Side-chain swaps in a minibinder against a DUF3630 protein

The target is a DUF3630 domain-containing protein from Hymenobacter.

Target sequence: MVKINRVNGYNELIIDDNCDYSFFYSTADKLETRFNVAFINKLDGLDTLYWIFRYEGALFVLHYNIYLGVSVYPANLEKATDRENHLLNDIANWWQTN

Starting binder sequence: SMTPKEKLKYWSKKQKRAAEAIEKASVKSPEQAAKVKLAQRWLERLNEYVEKFKNSAGDELLQNLYAKEANDYVGLLEDFIEEQEA

Co-folded model of the target and the binder:
Amino acid sequence: MVKINRVNGYNELIIDDNCDYSFFYSTADKLETRFNVAFINKLDGLDTLYWIFRYEGALFVLHYNIYLGVSVYPANLEKATDRENHLLNDIANWWQTN
Amino acid sequence: SMTPKEKLKYWSKKQKRAAEAIEKASVKSPEQAAKVKLAQRWLERLNEYVEKFKNSAGDELLQNLYAKEANDYVGLLEDFIEEQEA
């Protein structure tokens, strides 16, 4: 079950604390093919992935960390608007029912 | 929200506290030794992302991502410290 946490002035959608890279890629595929987003920027770290997508005019990050798993948050982070935080709820509600 | 200078000061305090806790941690069992080794890795990552933040001035997206990552590692290290104090 996914959940939304409030973190330092923005919302973060926790998809799963599953730290397997294959789970991240499966999550990305589900968003791309079933939620109809396109990843416009894919950044790699040593232990992290940052795949950025646009949804309803706002930027979100699909984030993988090897110690924390998979999450989604507004790219603006602590500068996220109320609209951006609300749109994250749309993604969460979609994920819970699909 | 914090300025870049304020963020760097915040992280510096967290880096120092984590380093001190790691140095003081008991390694009397394989389980405890593994936990300390993991915390050492998390501190290395915190240090790395703080440097990446410093080196990304002028790129707001990258600064935001590196700050987010640094804060995540602070959270992991604070959990470690709390476990050592229990």

All structures here, and all verdicts on whether binding rises, falls or holds, are computed rather than measured.

The first mutant has tyrosine in place of the binder's Lys7, alanine in place of Glu69 and histidine in place of Tyr73. Predicted binding falls far below the baseline, the best design so far. Originally, Lys7 forms a salt bridge with target Glu78, Glu69 hydrogen-bonds to target Tyr50, His63 and Asn65, and Tyr73 meets target Asn65 and Tyr67. The mutant cannot be placed reliably, and no single swap can be blamed.

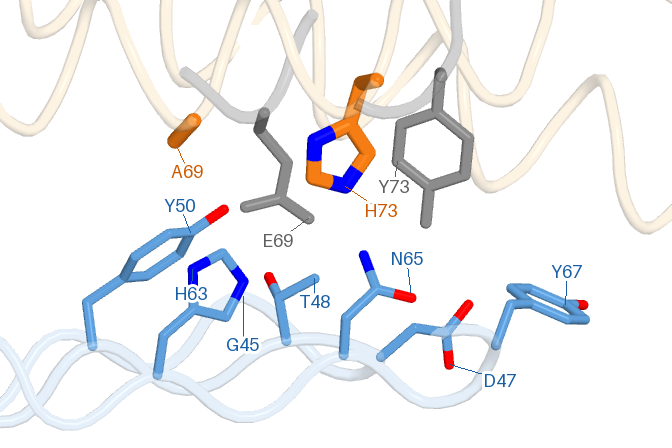
Ala69 and His73 near target Tyr50, Asn65 and Tyr67, with old side chains gray, new ones orange and target residues blue. Here and below, any dashes link polar atoms that lie close in one sampled model; the text follows the consensus of the predictions, so the two can differ.

Threonine replaces binder Tyr49, and glutamate replaces both Lys68 and Leu76. The predicted effect is strongly negative, with no dependable binding geometry. Baseline Lys68 lies against target Tyr10, Tyr73 and Leu77 and pairs with Glu12, so reversing its charge plausibly brings repulsion. Tyr49's hydrogen bond to target Thr48 and Leu76's contact with target Leu68 are also at stake.

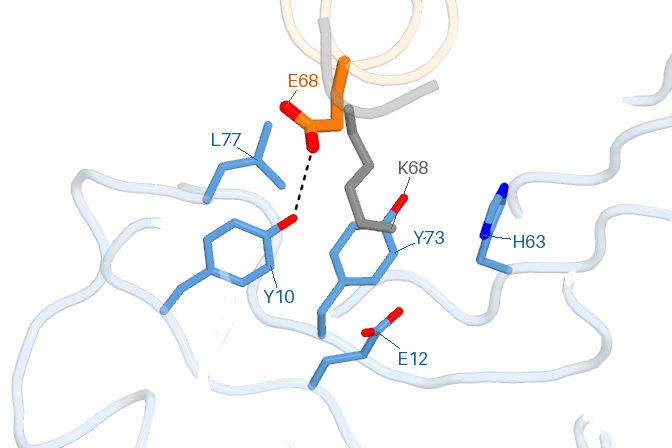
Glutamate in place of Lys68, near target Tyr10, Glu12 and Tyr73.

With lysine in place of binder Glu69 and serine in place of Asp72, predicted binding is greatly reduced. No convincing complex emerges. A long cationic chain may fit poorly where Glu69 meets target Thr48 and Tyr50, although shortening Asp72, which rests against target Leu68, could also matter.

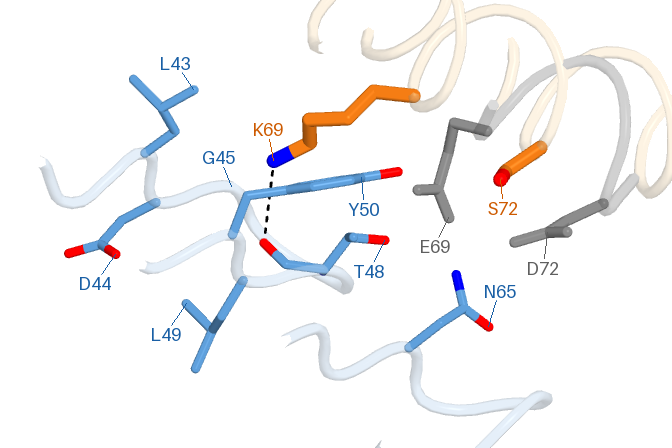
Lys69 and Ser72, with target Thr48, Tyr50 and Asn65.

Leucine in place of binder Tyr49, with arginine in place of Glu69, also has a strongly negative predicted effect. The binding mode is again uncertain. Arginine, like lysine, may be too large for the space by target Thr48 and Tyr50, but neither has been tested alone.

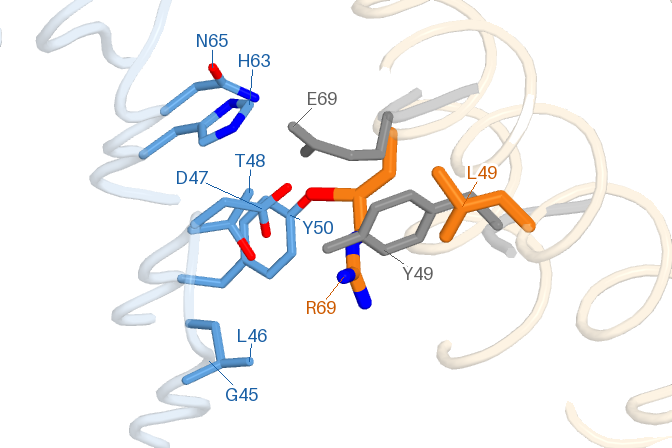
Arg69 and Leu49, with target Thr48, Tyr50 and His63.

Another mutant puts lysine in place of binder Arg41, glutamate in place of Leu61 and tyrosine in place of Leu76. Predicted binding drops sharply, leaving no trustworthy placement. Arg41 only grazes target Tyr67, whereas the leucines sit against target Ile52 and Leu68. A charge at one greasy contact and a bulky ring at the other are both plausible costs.

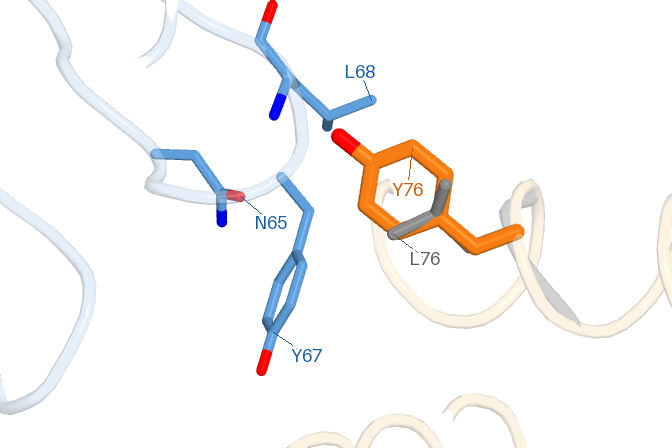
Tyrosine in place of Leu76 near target Tyr67 and Leu68, with the mutant overlaid on the earlier design's pose.

Valine takes the place of binder Ala21, and glycine that of Glu69. Predicted binding is improved, and this mutant becomes the baseline. Position 21 has no steady target contact, and Gly69 gives up glutamate's hydrogen bonds, merely brushing target Tyr50. However, binder Leu65 gains a contact with target Leu43 and a backbone hydrogen bond to Tyr50, while binder Asn64 bonds to the backbone of target Ala75. Removing the side chain may let the third helix settle closer, though valine's share is unknown.

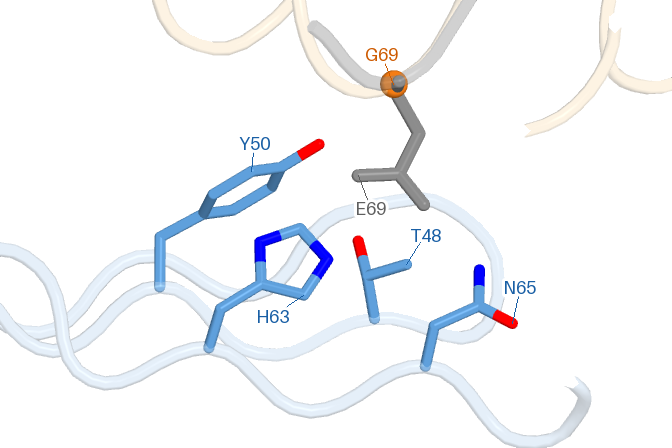
Glycine in place of Glu69, near target Thr48, Tyr50, His63 and Asn65.

The binder next receives isoleucine in place of Leu65, serine in place of Ala67 and tryptophan in place of Tyr73. The predicted effect is positive, and all three swaps are kept. Ile65 retains target Leu43 and Tyr50, trades Val61 for Ile52 and loses the backbone hydrogen bond. Trp73 gives up tyrosine's hydrogen bond but spreads across target Thr48, Asn65 and Tyr67, while Ser67 makes no lasting contact. Binder Arg41 gains a salt bridge with target Asp47, and binder Asp72 loses a bond to target His63. Better surface coverage may explain the combined gain.

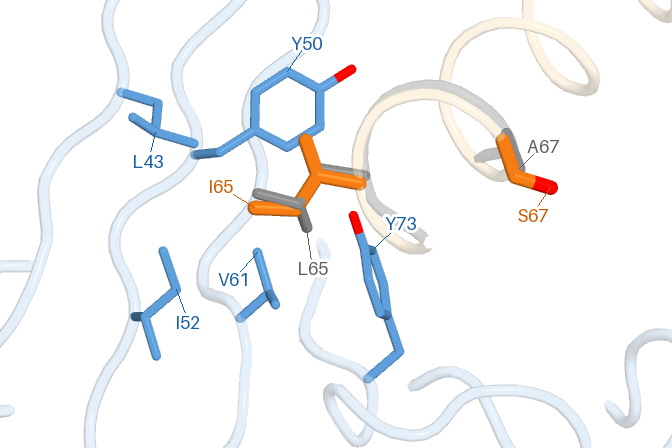
Ile65 and Ser67, with target Leu43, Tyr50, Ile52 and Val61.

Methionine in place of binder Leu76 leaves predicted binding essentially unchanged, so the baseline stands. Both side chains touch target Tyr67 and Leu68, suggesting that either medium-sized hydrophobic group serves.

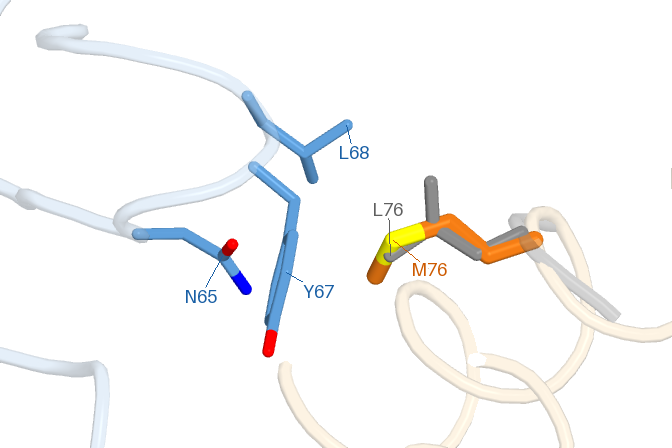
Methionine in place of Leu76, beside target Tyr67 and Leu68.

With asparagine in place of binder Arg41 and phenylalanine in place of Trp73, predicted binding is reduced. Neutral Asn41 still hydrogen-bonds to target Tyr67 but loses the salt bridge with Asp47. The smaller Phe73 keeps target Tyr67 but no longer reaches Thr48 or Asn65. Either loss could contribute, as could binder Lys68 slipping off target Tyr10 and Leu77.

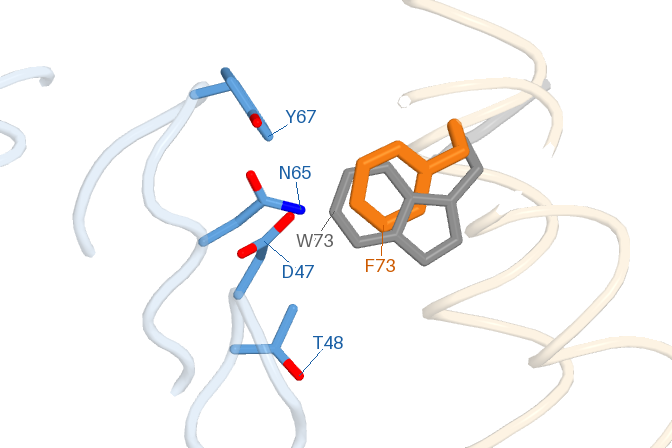
Phenylalanine in place of Trp73, near target Thr48, Asn65 and Tyr67.

Leucine replaces binder Ser1, lysine replaces Arg41 and glutamate replaces Leu62. The predicted effect is negative. Leu1 adds contact with target Glu78 and Lys79, but Glu62 abandons target Leu43, and Lys41 only skims target Asp47 and Tyr67. Positive charge alone apparently does not reproduce the bonds of arginine's broad guanidinium group.

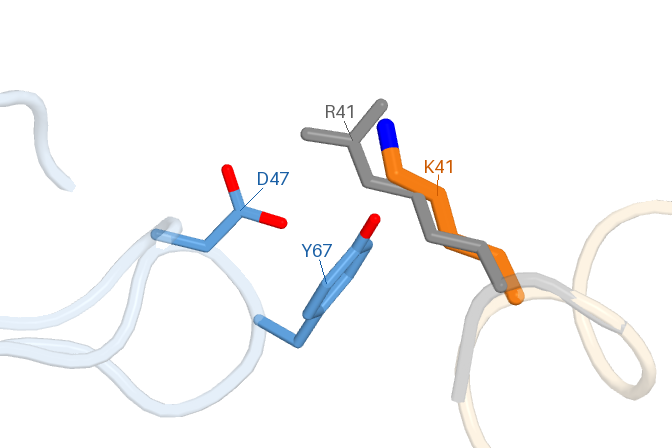
Lysine in place of Arg41, near target Asp47 and Tyr67.

Methionine in place of binder Leu62, with glutamate in place of Asp72, makes little difference to predicted binding, and neither is kept. Met62 preserves the contact with target Leu43. The longer Glu72 hydrogen-bonds to target His63 and Asn65 but approaches the like charge of Glu12, which may cancel the benefit.

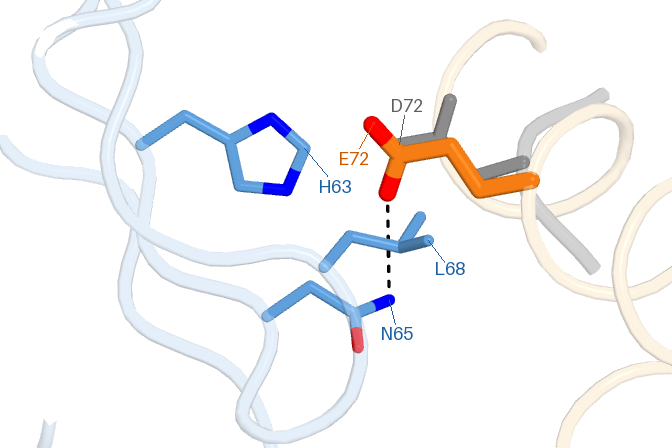
Glutamate in place of Asp72, by target His63, Asn65 and Leu68.

Serine in place of binder Tyr49 improves predicted binding and enters the baseline. Tyrosine hydrogen-bonds to target Thr48 and leans on Tyr50, whereas serine makes no steady contact. Meanwhile, binder Arg45 and Trp73 both come to rest against target Asp47. Removing the ring may let these neighbors seat better, so a residue that touches the target is not necessarily helping.

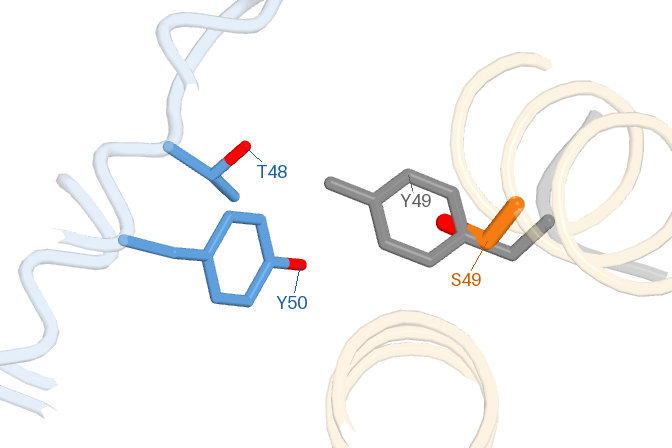
Serine in place of Tyr49, near target Thr48 and Tyr50.

Tryptophan in place of binder Ile65 greatly reduces predicted binding. The ring keeps target Leu43 and Tyr50 but leaves Ile52 and extends toward Asp44 and Gly45. It is probably too large for a patch that accommodates leucine or isoleucine.

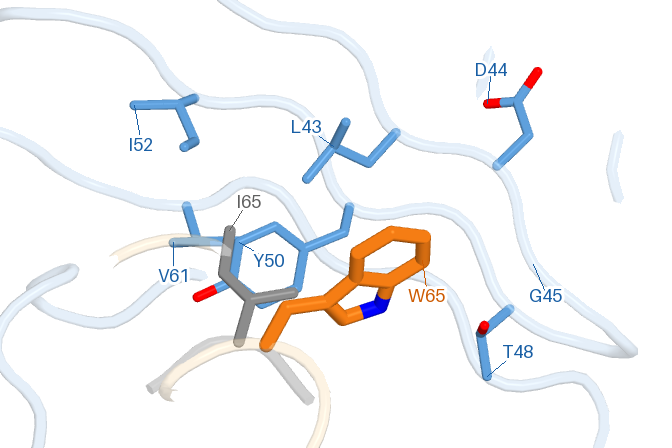
Tryptophan in place of Ile65, among target Leu43, Asp44, Gly45, Tyr50 and Ile52.

Glutamate in place of binder Asp72, now alone, leaves predicted binding about level, and aspartate stays. Hydrogen bonds to target His63 and Asn65 again come with proximity to Glu12, supporting the idea of a trade-off.

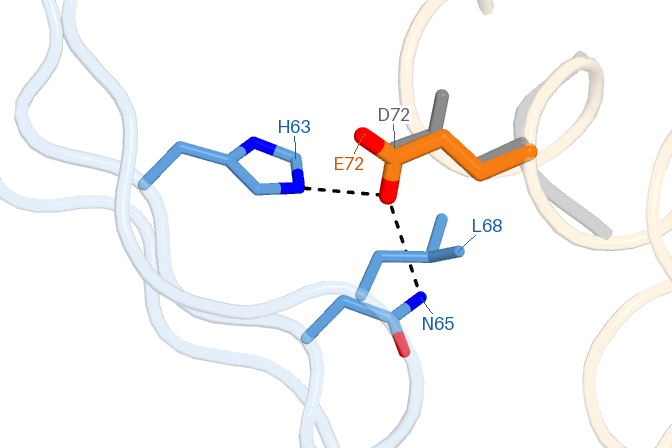
Glutamate in place of Asp72, with target His63, Asn65 and Leu68.

Combining that glutamate with arginine in place of binder Lys68 and isoleucine in place of Leu76 has a strongly negative predicted effect. Arg68 keeps the salt bridge with target Glu12 and hydrogen-bonds to Tyr10, but loses lysine's nonpolar contacts with Tyr10 and Leu77. Ile76 and binder Leu38 both lose target Tyr67, and binder Lys7 parts from target Glu78. Since Glu72 alone is neutral, the other swaps are the likelier causes.

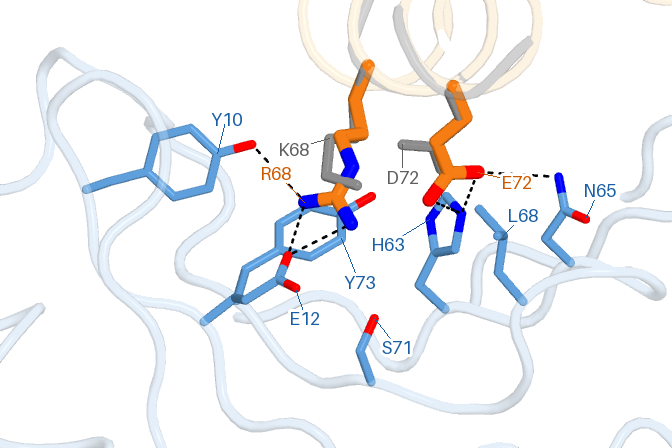
Arg68 and Glu72, with target Tyr10, Glu12, His63 and Tyr73.

With lysine in place of binder Arg45 and tryptophan in place of Leu76, predicted binding falls steeply. Lys45 still pairs with target Asp47 but loses Leu46, and Trp76 touches target Tyr67 but not Leu68. Binder Trp73 also lifts off target Asp47 and Thr48, suggesting a disturbance of this whole region.

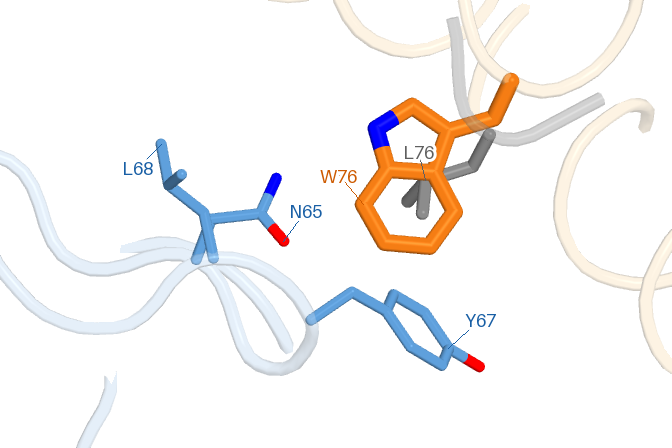
Tryptophan in place of Leu76, near target Tyr67 and Leu68.

Tyrosine replaces binder Arg45, glutamate replaces Gly69 and glutamine replaces Leu76. Predicted binding is much reduced. Tyr45 offers target Asp47 a hydrogen bond instead of a salt bridge, and polar Gln76 loses target Leu68. Glu69 bonds to target Thr48 and the Leu46 backbone, but binder Arg41 loses target Asp47 and Tyr67. The new bonds seem poor compensation for the lost charge pairs and packing.

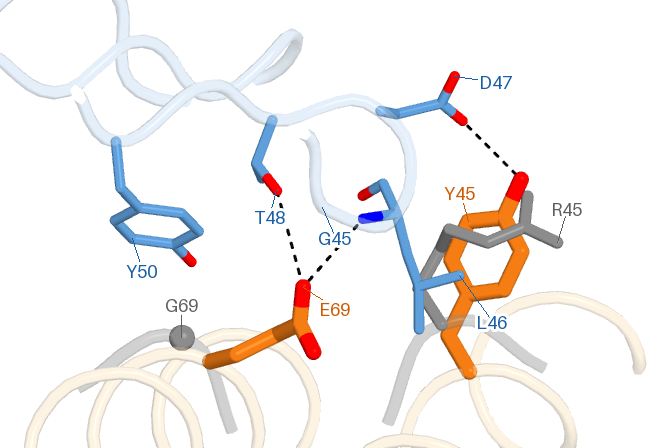
Tyr45 and Glu69, with target Leu46, Asp47 and Thr48.

The best design overall is the baseline carrying Val21, Ser49, Ile65, Ser67, Gly69 and Trp73. Its modelled interface is confident, and its predicted binding is far better than at the start.

Final binder sequence: SMTPKEKLKYWSKKQKRAAEVIEKASVKSPEQAAKVKLAQRWLERLNESVEKFKNSAGDELLQNIYSKGANDWVGLLEDFIEEQEA

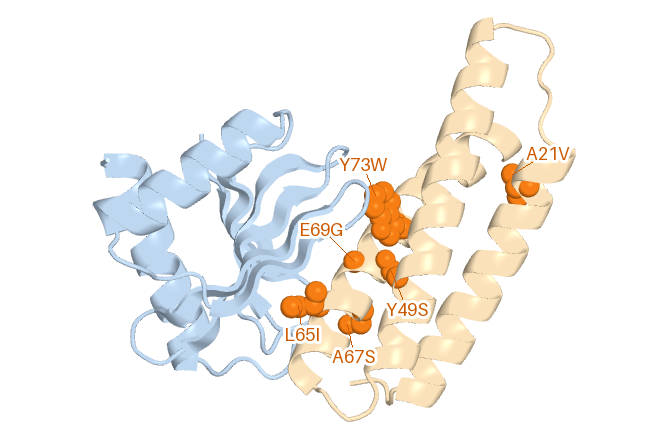
The final complex, with the target pale blue, the binder pale orange and changed side chains as orange spheres.

The predictions favor medium-sized hydrophobic residues at binder positions 61, 62 and 65, facing target Leu43, Tyr50 and Ile52, and leucine or methionine at 76, facing target Tyr67 and Leu68. They favor tryptophan at 73, joining binder Leu38 and Trp42 around target Tyr67. Arginines at 41 and 45 suit target Asp47, and lysine at 68 suits target Glu12 and its aromatic neighbors. Binder Lys7 and Glu60 add salt bridges to target Glu78 and Lys79, and either acid serves at 72. Small residues are preferred near target Thr48 and Tyr50, specifically serine at 49 and glycine at 69.

The clearest swap to avoid is tryptophan at 65. Mutants with acids at 61, 62 or 68, long charged chains at 69, or aromatic or polar residues at 76 are also disfavored, as are those replacing Arg41, Arg45 or Lys68 even with another base. These warnings are less certain, because each rests on swaps made in combination.